Antibody Fv variants against small ribosomal subunit protein bS6

The binder, an antibody Fv, covers a face of beta strands and adjoining loops on small ribosomal subunit protein bS6 from Lentisphaerota. This surface mixes aliphatic and aromatic side chains with charged ones.

Target: MKKYEAVFILDIRRTDDEGAAFCKEFSELIASLGGTLESTTPMGRRQFTYEIDKRKAGIYFDFVFELETAKVKDIKEKYKLDERILRNLIVIYDRPAATENAPVALNME

Starting Fv: VH: QVQLVQSGAEVKKPGASVKVSCKASGYKIENYAMNWMRQAPGQGLEWMGWISAFFRMMTYADKFQGRVTFTLDTSISTAYMELSRLRSDDTAVYYCARRLGAALWGPLLYWGQGTLVTVSS VL: DVVMTQSPLSLPVTLGQPASISCRSSQSVLNSNGKNYLHWYLQKPGQSPQLLIYLASNRYSGVPDRFSGSGSGTDFTLKISRVEAEDVGVYYCMQDLHTPTTFGQGTKLEIK

The two are predicted to dock like this:
């Protein structure tokens, strides 16, 4: 079990519920892989300085979760061809030797 | 272990430009925003803005808009800050710093050692 | 811009005595997620700033437990329960809820 952070940028043209269905699906995926979703933070609709696939904006979500390292590729595979997603990133949650009860951000809206 | 190592001190004349480098190790710079701050001698910290390859975004504080440019060279894990049309009141120590997490918010955790830029005639 | 006002700006303290530093923001730094986007840094002489407290009250790993942060909204306090010689330097608060990110003016802590 390690703690991870995932950031997703959703296509505003393919997301008609502000990402509600995506967030529910992600929560269910983490649970199905034996992980624990610690937080979901909507980062809102944001404009790009540069276009992504001829888009000027996207809808941003930040997730913090615990998962077995071997299962992280299952997340990547799940979303590999998902047309809702412009970009995503999964990194080890970089907490410098912090106490185990140092919580991360919650929903920002 | 994350480390940020900056280029050495520089002495410039008014009207010149300076380009400060910040080489990152221990993580992939394309995954995290790089923030830039400065500190004039005997003064407090001033945020200049940030750049992120992942978010394809950059933000400059209004005070520096039009004079500062942030760039990244991910092939050598290096961020750059260039400040043009230097004035004597641009004399300061310039810092790069990375946040704790990959989100657009959070504390600035990893700091470079600072680069003194002196602007004098 | 959100103005961060620290008090005092100069803080001479006797070794072993408590110290308290106030930080006031001109706008609330409390986000809708219940978190205060207010952080404390120490810049020791000749060094880069180092993180002490994040999100108002969370002590960064390796920071001694004599440091504590409190407050919400616009009023925040950093406390040192017993000042040691290694605590000398300039303390800054920083908010990053609102763009631009802004710092307080700094509080210089000295041993008298």
């Amino acid at each position: 079990m390690k703690k991870y952070e995932a950031v997703f940028i959703l296509d505003i043209r393919r997301t008609d519920d502000e990402g509600a269905a995506f967030c529910k699906e992600f929560s269910e995926l983490i649970a199905s892989l034996g992980g624990t979703l610690e937080s979901t933070t909507p980062m809102g609709r944001r404009q790009f300085t540069y276009e992504i696939d001829k888009r000027k904006a996207g809808i941003y979500f930040d997730f913090v979760f615990e998962l077995e390292t071997a299962k992280v590729k299952d997340i990547k595979e799940k979303y590999k061809l998902d047309e809702r997603i412009l970009r995503n990133l999964i990194v080890i949650y970089d907490r410098p030797a912090a106490t185990e009860n140092a919580p991360v951000a919650l929903n920002m809206e | 272990q994350v480390q940020l190592v900056q280029s050495g001190a520089e002495v410039k004349k008014p009207g010149a430009s300076v380009k400060v480098s910040c080489k990152a190790s221990g993580y992939k710079i394309e995954n995290y925003a790089m923030n830039w701050m400065r500190q004039a001698p005997g003064q407090g910290l001033e945020w200049m803005g940030w750049i992120s390859a992942f978010f394809r975004m950059m933000t400059y504080a209004d005070k520096f808009q039009g004079r500062v440019t942030f760039t990244l060279d991910t092939s050598i894990s290096t961020a750059y800050m260039e400040l043009s049309r230097l004035r004597s009141d641009d004399t300061a120590v310039y810092y790069c710093a990375r946040r704790l997490g990959a989100a657009l918010w959070g504390p600035l955790l990893y700091w470079g050692q600072g680069t003194l830029v002196t602007v004098s005639s | 811009d959100v103005v961060m006002t620290q008090s005092p700006l100069s803080l001479p303290v006797t070794l072993g005595q408590p110290a308290s530093i106030s930080c006031r923001s001109s706008q609330s730094v409390l986000n809708s997620n219940g978190k205060n986007y207010l952080h404390w840094y120490l810049q020791k002489p000749g060094q880069s700033p180092q993180l002490l407290i994040y999100l108002a009250s969370n002590r960064y790993s390796g920071v001694p437990d004599r440091f504590s942060g409190s407050g919400s909204g616009t009023d925040f306090t950093l406390k040192i329960s017993r000042v040691e010689a290694e605590d000398v330097g300039v303390y800054y608060c920083m908010q990053d809820l609102h763009t631009p990110t802004t710092f307080g003016q700094g509080t210089k802590l000295e041993i008298k």

All structures here are computed, and each binding outcome comes from assessing a modelled interface, not from measurement. Binder residues carry VH or VL and are numbered sequentially along each chain; unprefixed residues are the target's. Each candidate is made from and compared with the template, the best design so far.

1. What does VH F55R+L109I do to the starting Fv? Prediction: It ranks worse. VH Phe55 lies against Val7, Met43 and Tyr60, while VH Leu109 has no steady contact. The candidate cannot be placed reliably. A charge may suit that hydrophobic patch poorly, though the two substitutions are not separated.

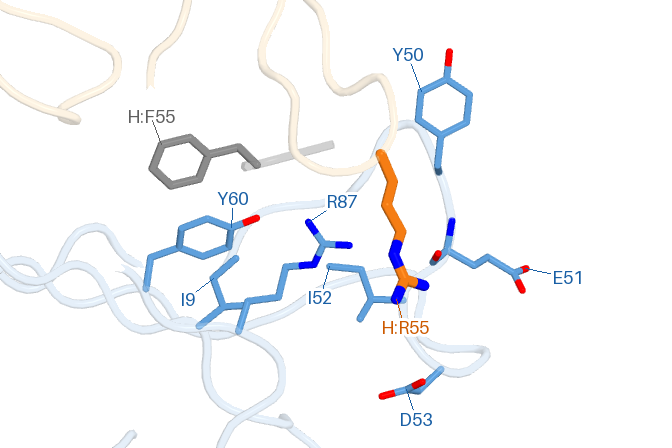
VH F55R overlaid on the template pose near Ile9, Tyr60 and Arg87, with the old side chain gray, the new orange and target residues blue. Each close-up shows one of several predicted models, with close polar atoms joined by dashes; the description keeps to bonds found in a majority of the models.

2. How does VH A103N fare? Prediction: It ranks about the same. Asparagine keeps alanine's backbone hydrogen bond to Glu5, packs against Met43 and Asp62, and hydrogen-bonds to Asp62. The pose shifts, and the extra contacts bring no net benefit.

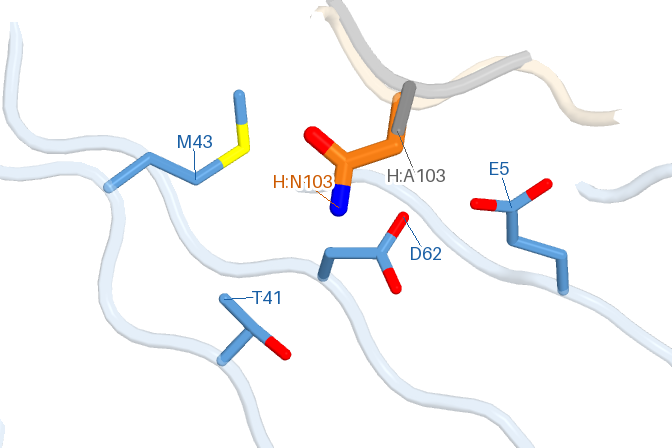
VH A103N with Glu5, Met43 and Asp62.

3. What follows from VH L104Q + VL S61V? Prediction: Predicted binding is essentially unchanged. Glutamine rests on Met43 as leucine does. In a shifted pose, valine trades serine's hydrogen bond to the Ala97 backbone for packing on Pro96, suggesting that bond is dispensable.

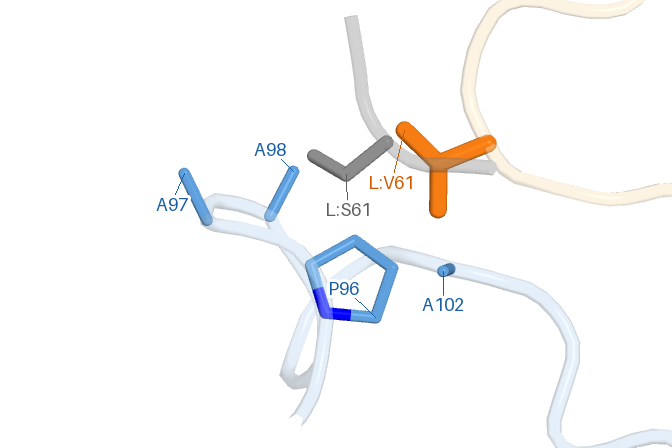
VL S61V with Pro96, Ala97 and Ala98.

4. Does VH Y110I change the ranking? Prediction: It ranks roughly level. Tyrosine's hydrogen bond to Asp94 gives way to packing on Ala98. As the Fv moves, VH Phe54 leaves Val7, Ile9 and Arg87, perhaps offset by new contacts elsewhere with Pro96, Val91 and Ile9.

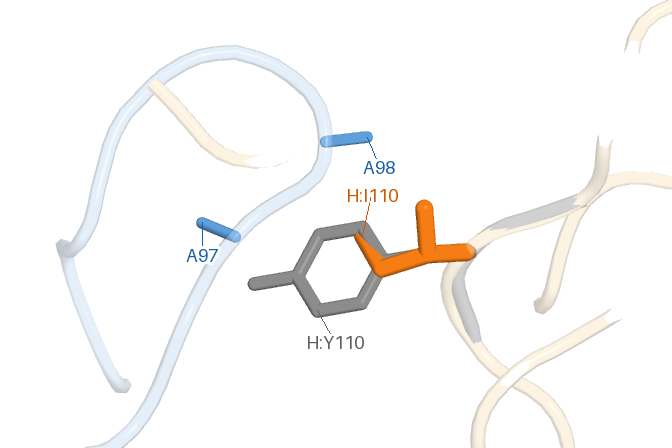
VH Y110I near Ala97 and Ala98, with the template overlaid on the new pose.

5. What about VH A103H + VL Y60F? Prediction: Predicted binding is far weaker, and no dependable pose emerges. In the template, VH Ala103 bonds to Glu5 through its backbone, while VL Tyr60 makes no lasting contact. A rigid histidine ring may not fit where alanine and asparagine do.

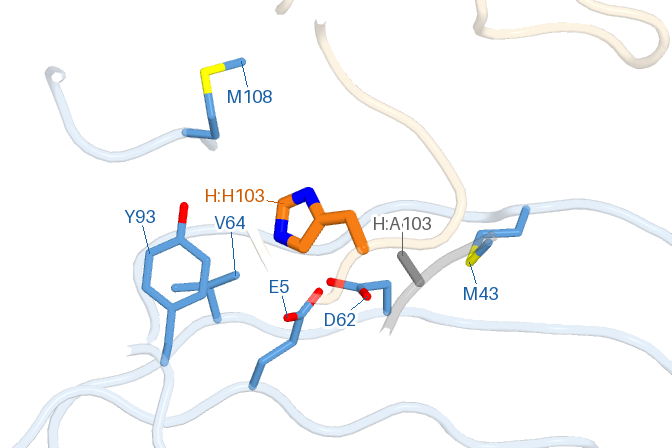
VH A103H with Glu5, Met43, Asp62 and Tyr93.

6. Where does VH F55A+R56I rank? Prediction: It ranks far better and becomes the template. VH Ala55 gives up phenylalanine's packing but makes a backbone hydrogen bond to Tyr60. VH Ile56 keeps arginine's backbone bond to Thr49 and its contacts with Tyr50, Ile52 and Arg87, adds Phe48, and removes a positive charge beside Arg87. In the shifted pose, VH Ala53 bonds to Arg87 and VH Leu104 reaches Tyr60. Relief of both repulsion and crowding may contribute.

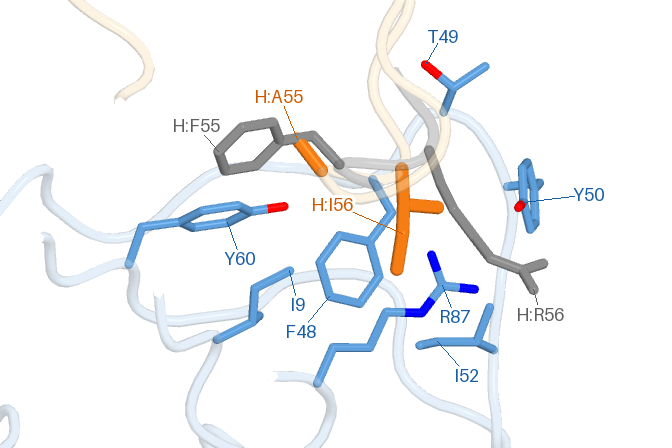
VH F55A+R56I with Phe48, Tyr50, Ile52, Tyr60 and Arg87.

7. How does VH I56Y+R98M compare? Prediction: It ranks far worse. Tyrosine retains isoleucine's contacts and adds a hydrogen bond to Arg87, but VH Ala53 and VH Phe54 lose their backbone bonds to that residue. Methionine also removes the salt bridge from VH Arg98 to Asp94. Either loss could matter.

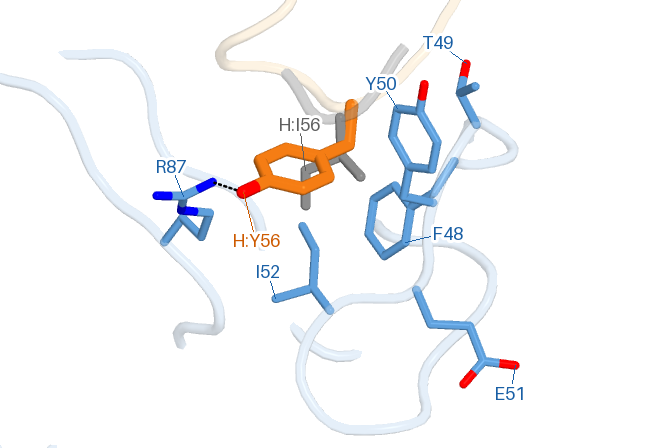
VH I56Y with Phe48, Tyr50, Ile52 and Arg87.

8. What is the effect of VH I56E+A102K? Prediction: Predicted binding is much weaker, with no reliable placement. The new charges might seem to complement Arg87 and Glu5. However, glutamate replaces an isoleucine among largely hydrophobic neighbours, and lysine may disturb the backbone bond from VH Ala102 to Glu5.

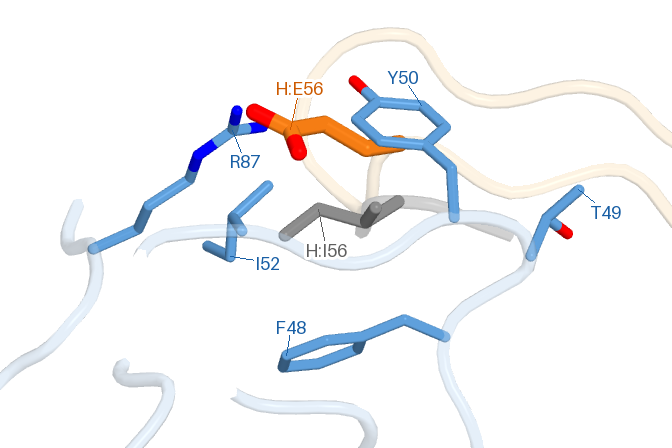
VH I56E overlaid on the template pose near Phe48, Tyr50 and Arg87.

9. What happens with VH F54K+A103S? Prediction: The candidate ranks far worse, and its pose is uncertain. VH Phe54 sits against Val7, Ile9, Arg87, Asn88 and Leu89, where lysine would bring a positive charge near nonpolar groups and an arginine. Serine, replacing an alanine beside Glu5 and Asp62, may also contribute.

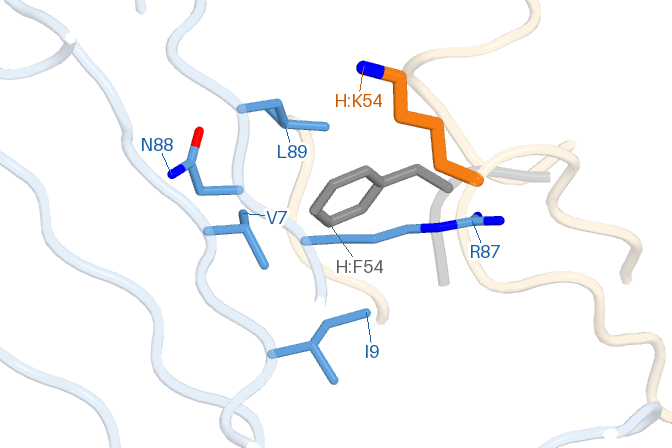
VH F54K overlaid on the template pose near Val7, Ile9 and Arg87.

10. How does VH I56H + VL Y37H turn out? Prediction: Far weaker binding is predicted. VH His56 keeps isoleucine's contacts and adds hydrogen bonds to Arg87 and the backbones of Tyr50 and Glu51. The VL substitution loses only a glancing touch on Thr41. The contacts do not explain the drop, though burying a polar ring could be costly.

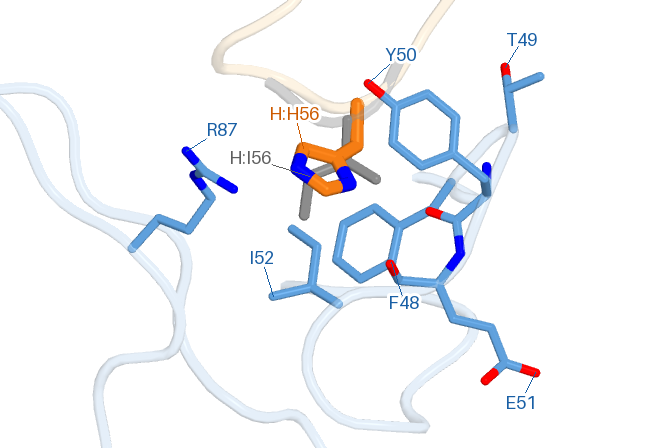
VH I56H with Tyr50, Glu51, Ile52 and Arg87.

11. Where does VH F54H+L104I stand? Prediction: It ranks far worse. Histidine retains Asn88 and Leu89 but loses phenylalanine's contacts with Val7, Ile9 and Arg87. Isoleucine keeps Met43 and Arg46 but loses Tyr60. Reduced hydrophobic packing at both sites is a plausible cause.

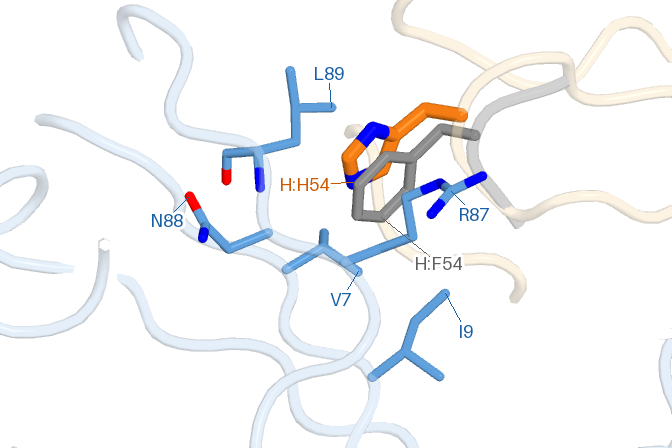
VH F54H with Val7, Ile9, Asn88 and Leu89.

12. What does VH A55Y + VL S61L do? Prediction: Predicted binding is much weaker. Tyrosine keeps the backbone bond to Tyr60 and adds packing on Val7, Met43 and Tyr60, while leucine only grazes Thr99 and Pro103. The pose moves, parting VH Leu104 from Tyr60 and VH Trp105 from Arg46. Bulk at VH 55 may hold their loop away.

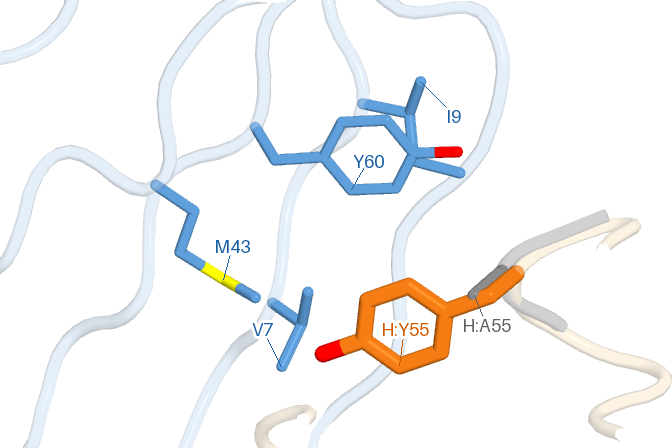
VH A55Y with Val7, Ile9, Met43 and Tyr60.

13. How does VH F54V + VL S61W fare? Prediction: It ranks far worse and yields no trustworthy pose. Valine is hydrophobic but probably too short to span phenylalanine's patch across Val7, Ile9 and Leu89. VL Ser61 has no steady contact in this template, although a bulky tryptophan could interfere.

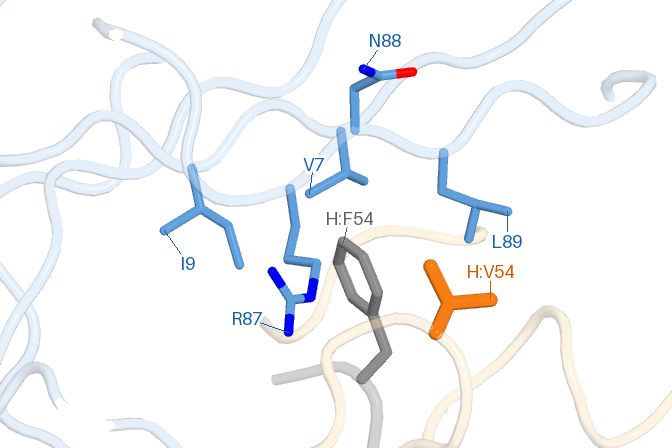
VH F54V with Val7, Ile9, Arg87 and Leu89.

14. What comes of VL Y37H+Y60F? Prediction: The ranking hardly moves. A faint contact with Thr41 disappears and one with Arg95 appears. The shifted pose also loses the salt bridge from VH Arg98 to Asp94 and the packing of VH Trp105 on Arg46. This tolerance points to the VH histidines as the likelier problems in candidates 5 and 10.

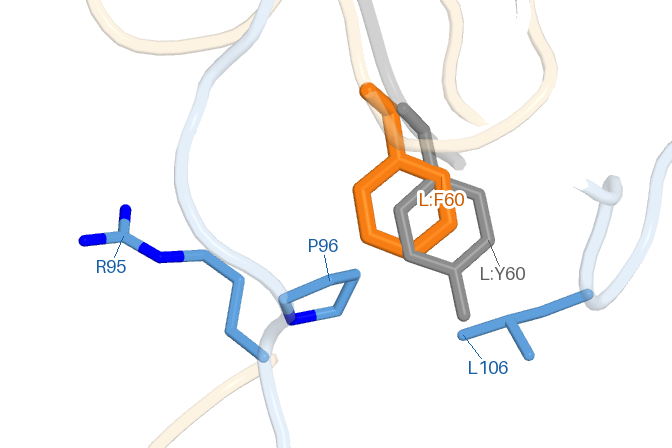
VL Y60F with Arg95, Pro96 and Leu106.

15. What is the effect of VH W105I? Prediction: Predicted binding is stronger, and the substitution is carried forward. Isoleucine keeps tryptophan's contacts with Thr41 and Met43 but releases Arg46. The pose shifts, and VL Asn31 and VL Asn33 hydrogen-bond to the backbones of Pro42 and Thr40, respectively. The smaller side chain may let VL approach this strand.

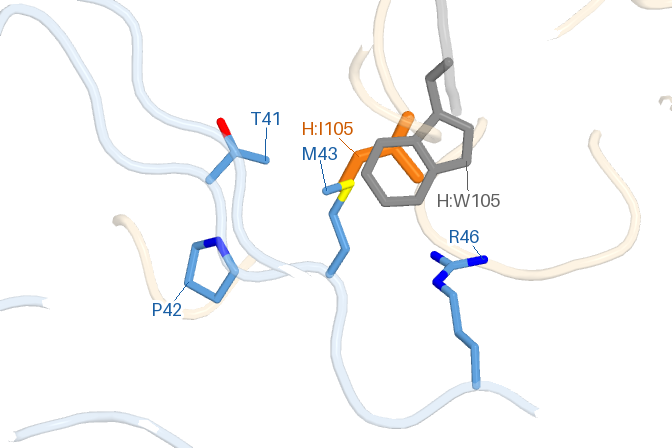
VH W105I with Thr41, Pro42, Met43 and Arg46.

16. How does VH R99K + VL Y54F compare? Prediction: It ranks better and becomes the template. Neither position, the second of which lies in the framework, touches the target steadily before or after. VH Ala103 loses its packing on Met43, so the contacts leave the gain unexplained.

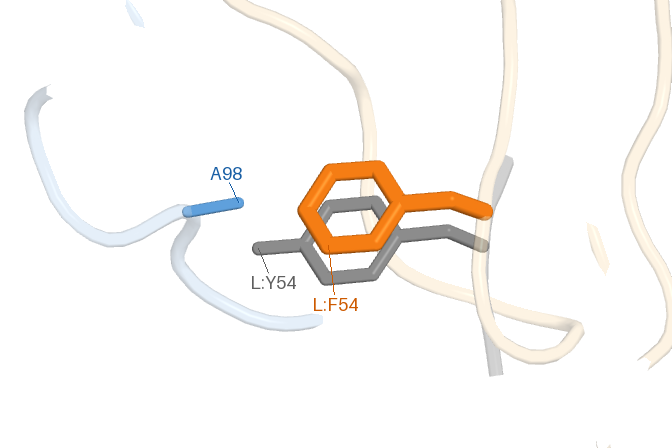
VL Y54F with Ala98.

17. What happens with VH M57Q + VL N33H? Prediction: Predicted binding stays about level, and the template is kept. Glutamine retains methionine's packing on Arg46 and adds hydrogen bonds to Tyr60 and the Gln47 backbone. Histidine packs against Thr40 and Pro42, but the VL hydrogen bonds to their backbones vanish. Gains and losses may cancel.

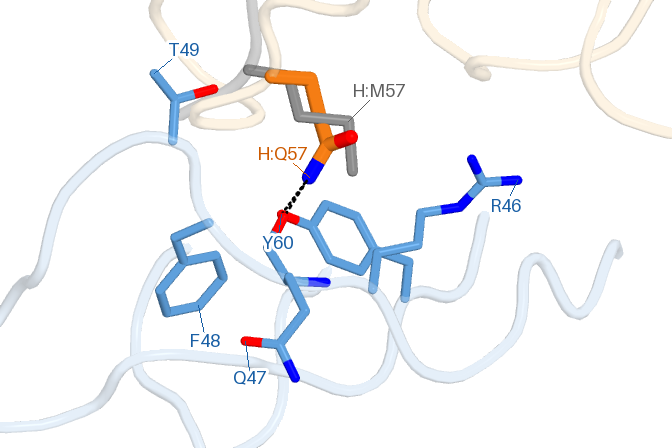
VH M57Q with Arg46, Gln47 and Tyr60.

The best design overall is candidate 16, which carries VH F55A+R56I+R99K+W105I and VL Y54F. It ranks far better than the start, and its interface is modelled with confidence.

Final Fv: VH: QVQLVQSGAEVKKPGASVKVSCKASGYKIENYAMNWMRQAPGQGLEWMGWISAFAIMMTYADKFQGRVTFTLDTSISTAYMELSRLRSDDTAVYYCARKLGAALIGPLLYWGQGTLVTVSS VL: DVVMTQSPLSLPVTLGQPASISCRSSQSVLNSNGKNYLHWYLQKPGQSPQLLIFLASNRYSGVPDRFSGSGSGTDFTLKISRVEAEDVGVYYCMQDLHTPTTFGQGTKLEIK

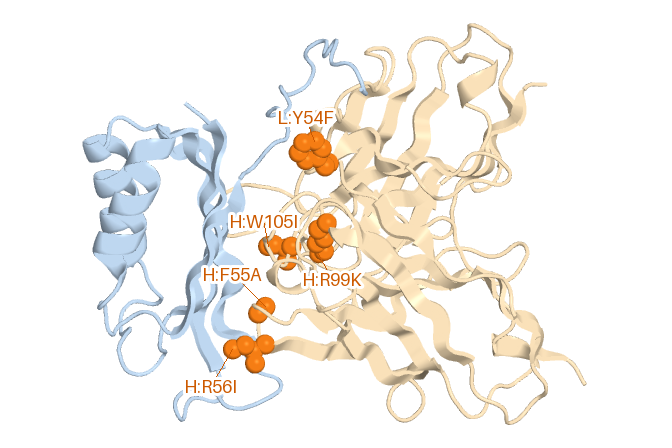
The final complex, with the target pale blue, the binder pale orange and side chains that differ from the start as orange spheres.

Against this target, the predictions favor an interface carried by VH CDR-H2 and CDR-H3. In CDR-H2, they prefer phenylalanine at VH 54 over Val7, Ile9 and Leu89, a small residue at VH 55, and an uncharged aliphatic one at VH 56 among Phe48, Tyr50 and Ile52. These preferences are inferred from paired substitutions. Backbone hydrogen bonds to Thr49, Tyr60 and Arg87 surround this packing.

In CDR-H3, alanines at VH 102 and VH 103 present their backbones to Glu5, with asparagine tolerated at the latter. Leucine at VH 104 covers Met43, Arg46 and Tyr60. Isoleucine is favored over tryptophan at VH 105, apparently letting the VL asparagines reach Thr40 and Pro42.

The predictions argue against replacing VH Phe54, adding bulk at VH 55, placing charges or polar rings at VH 56, or putting histidine at VH 103. Extra hydrogen bonds alone do not reliably strengthen predicted binding.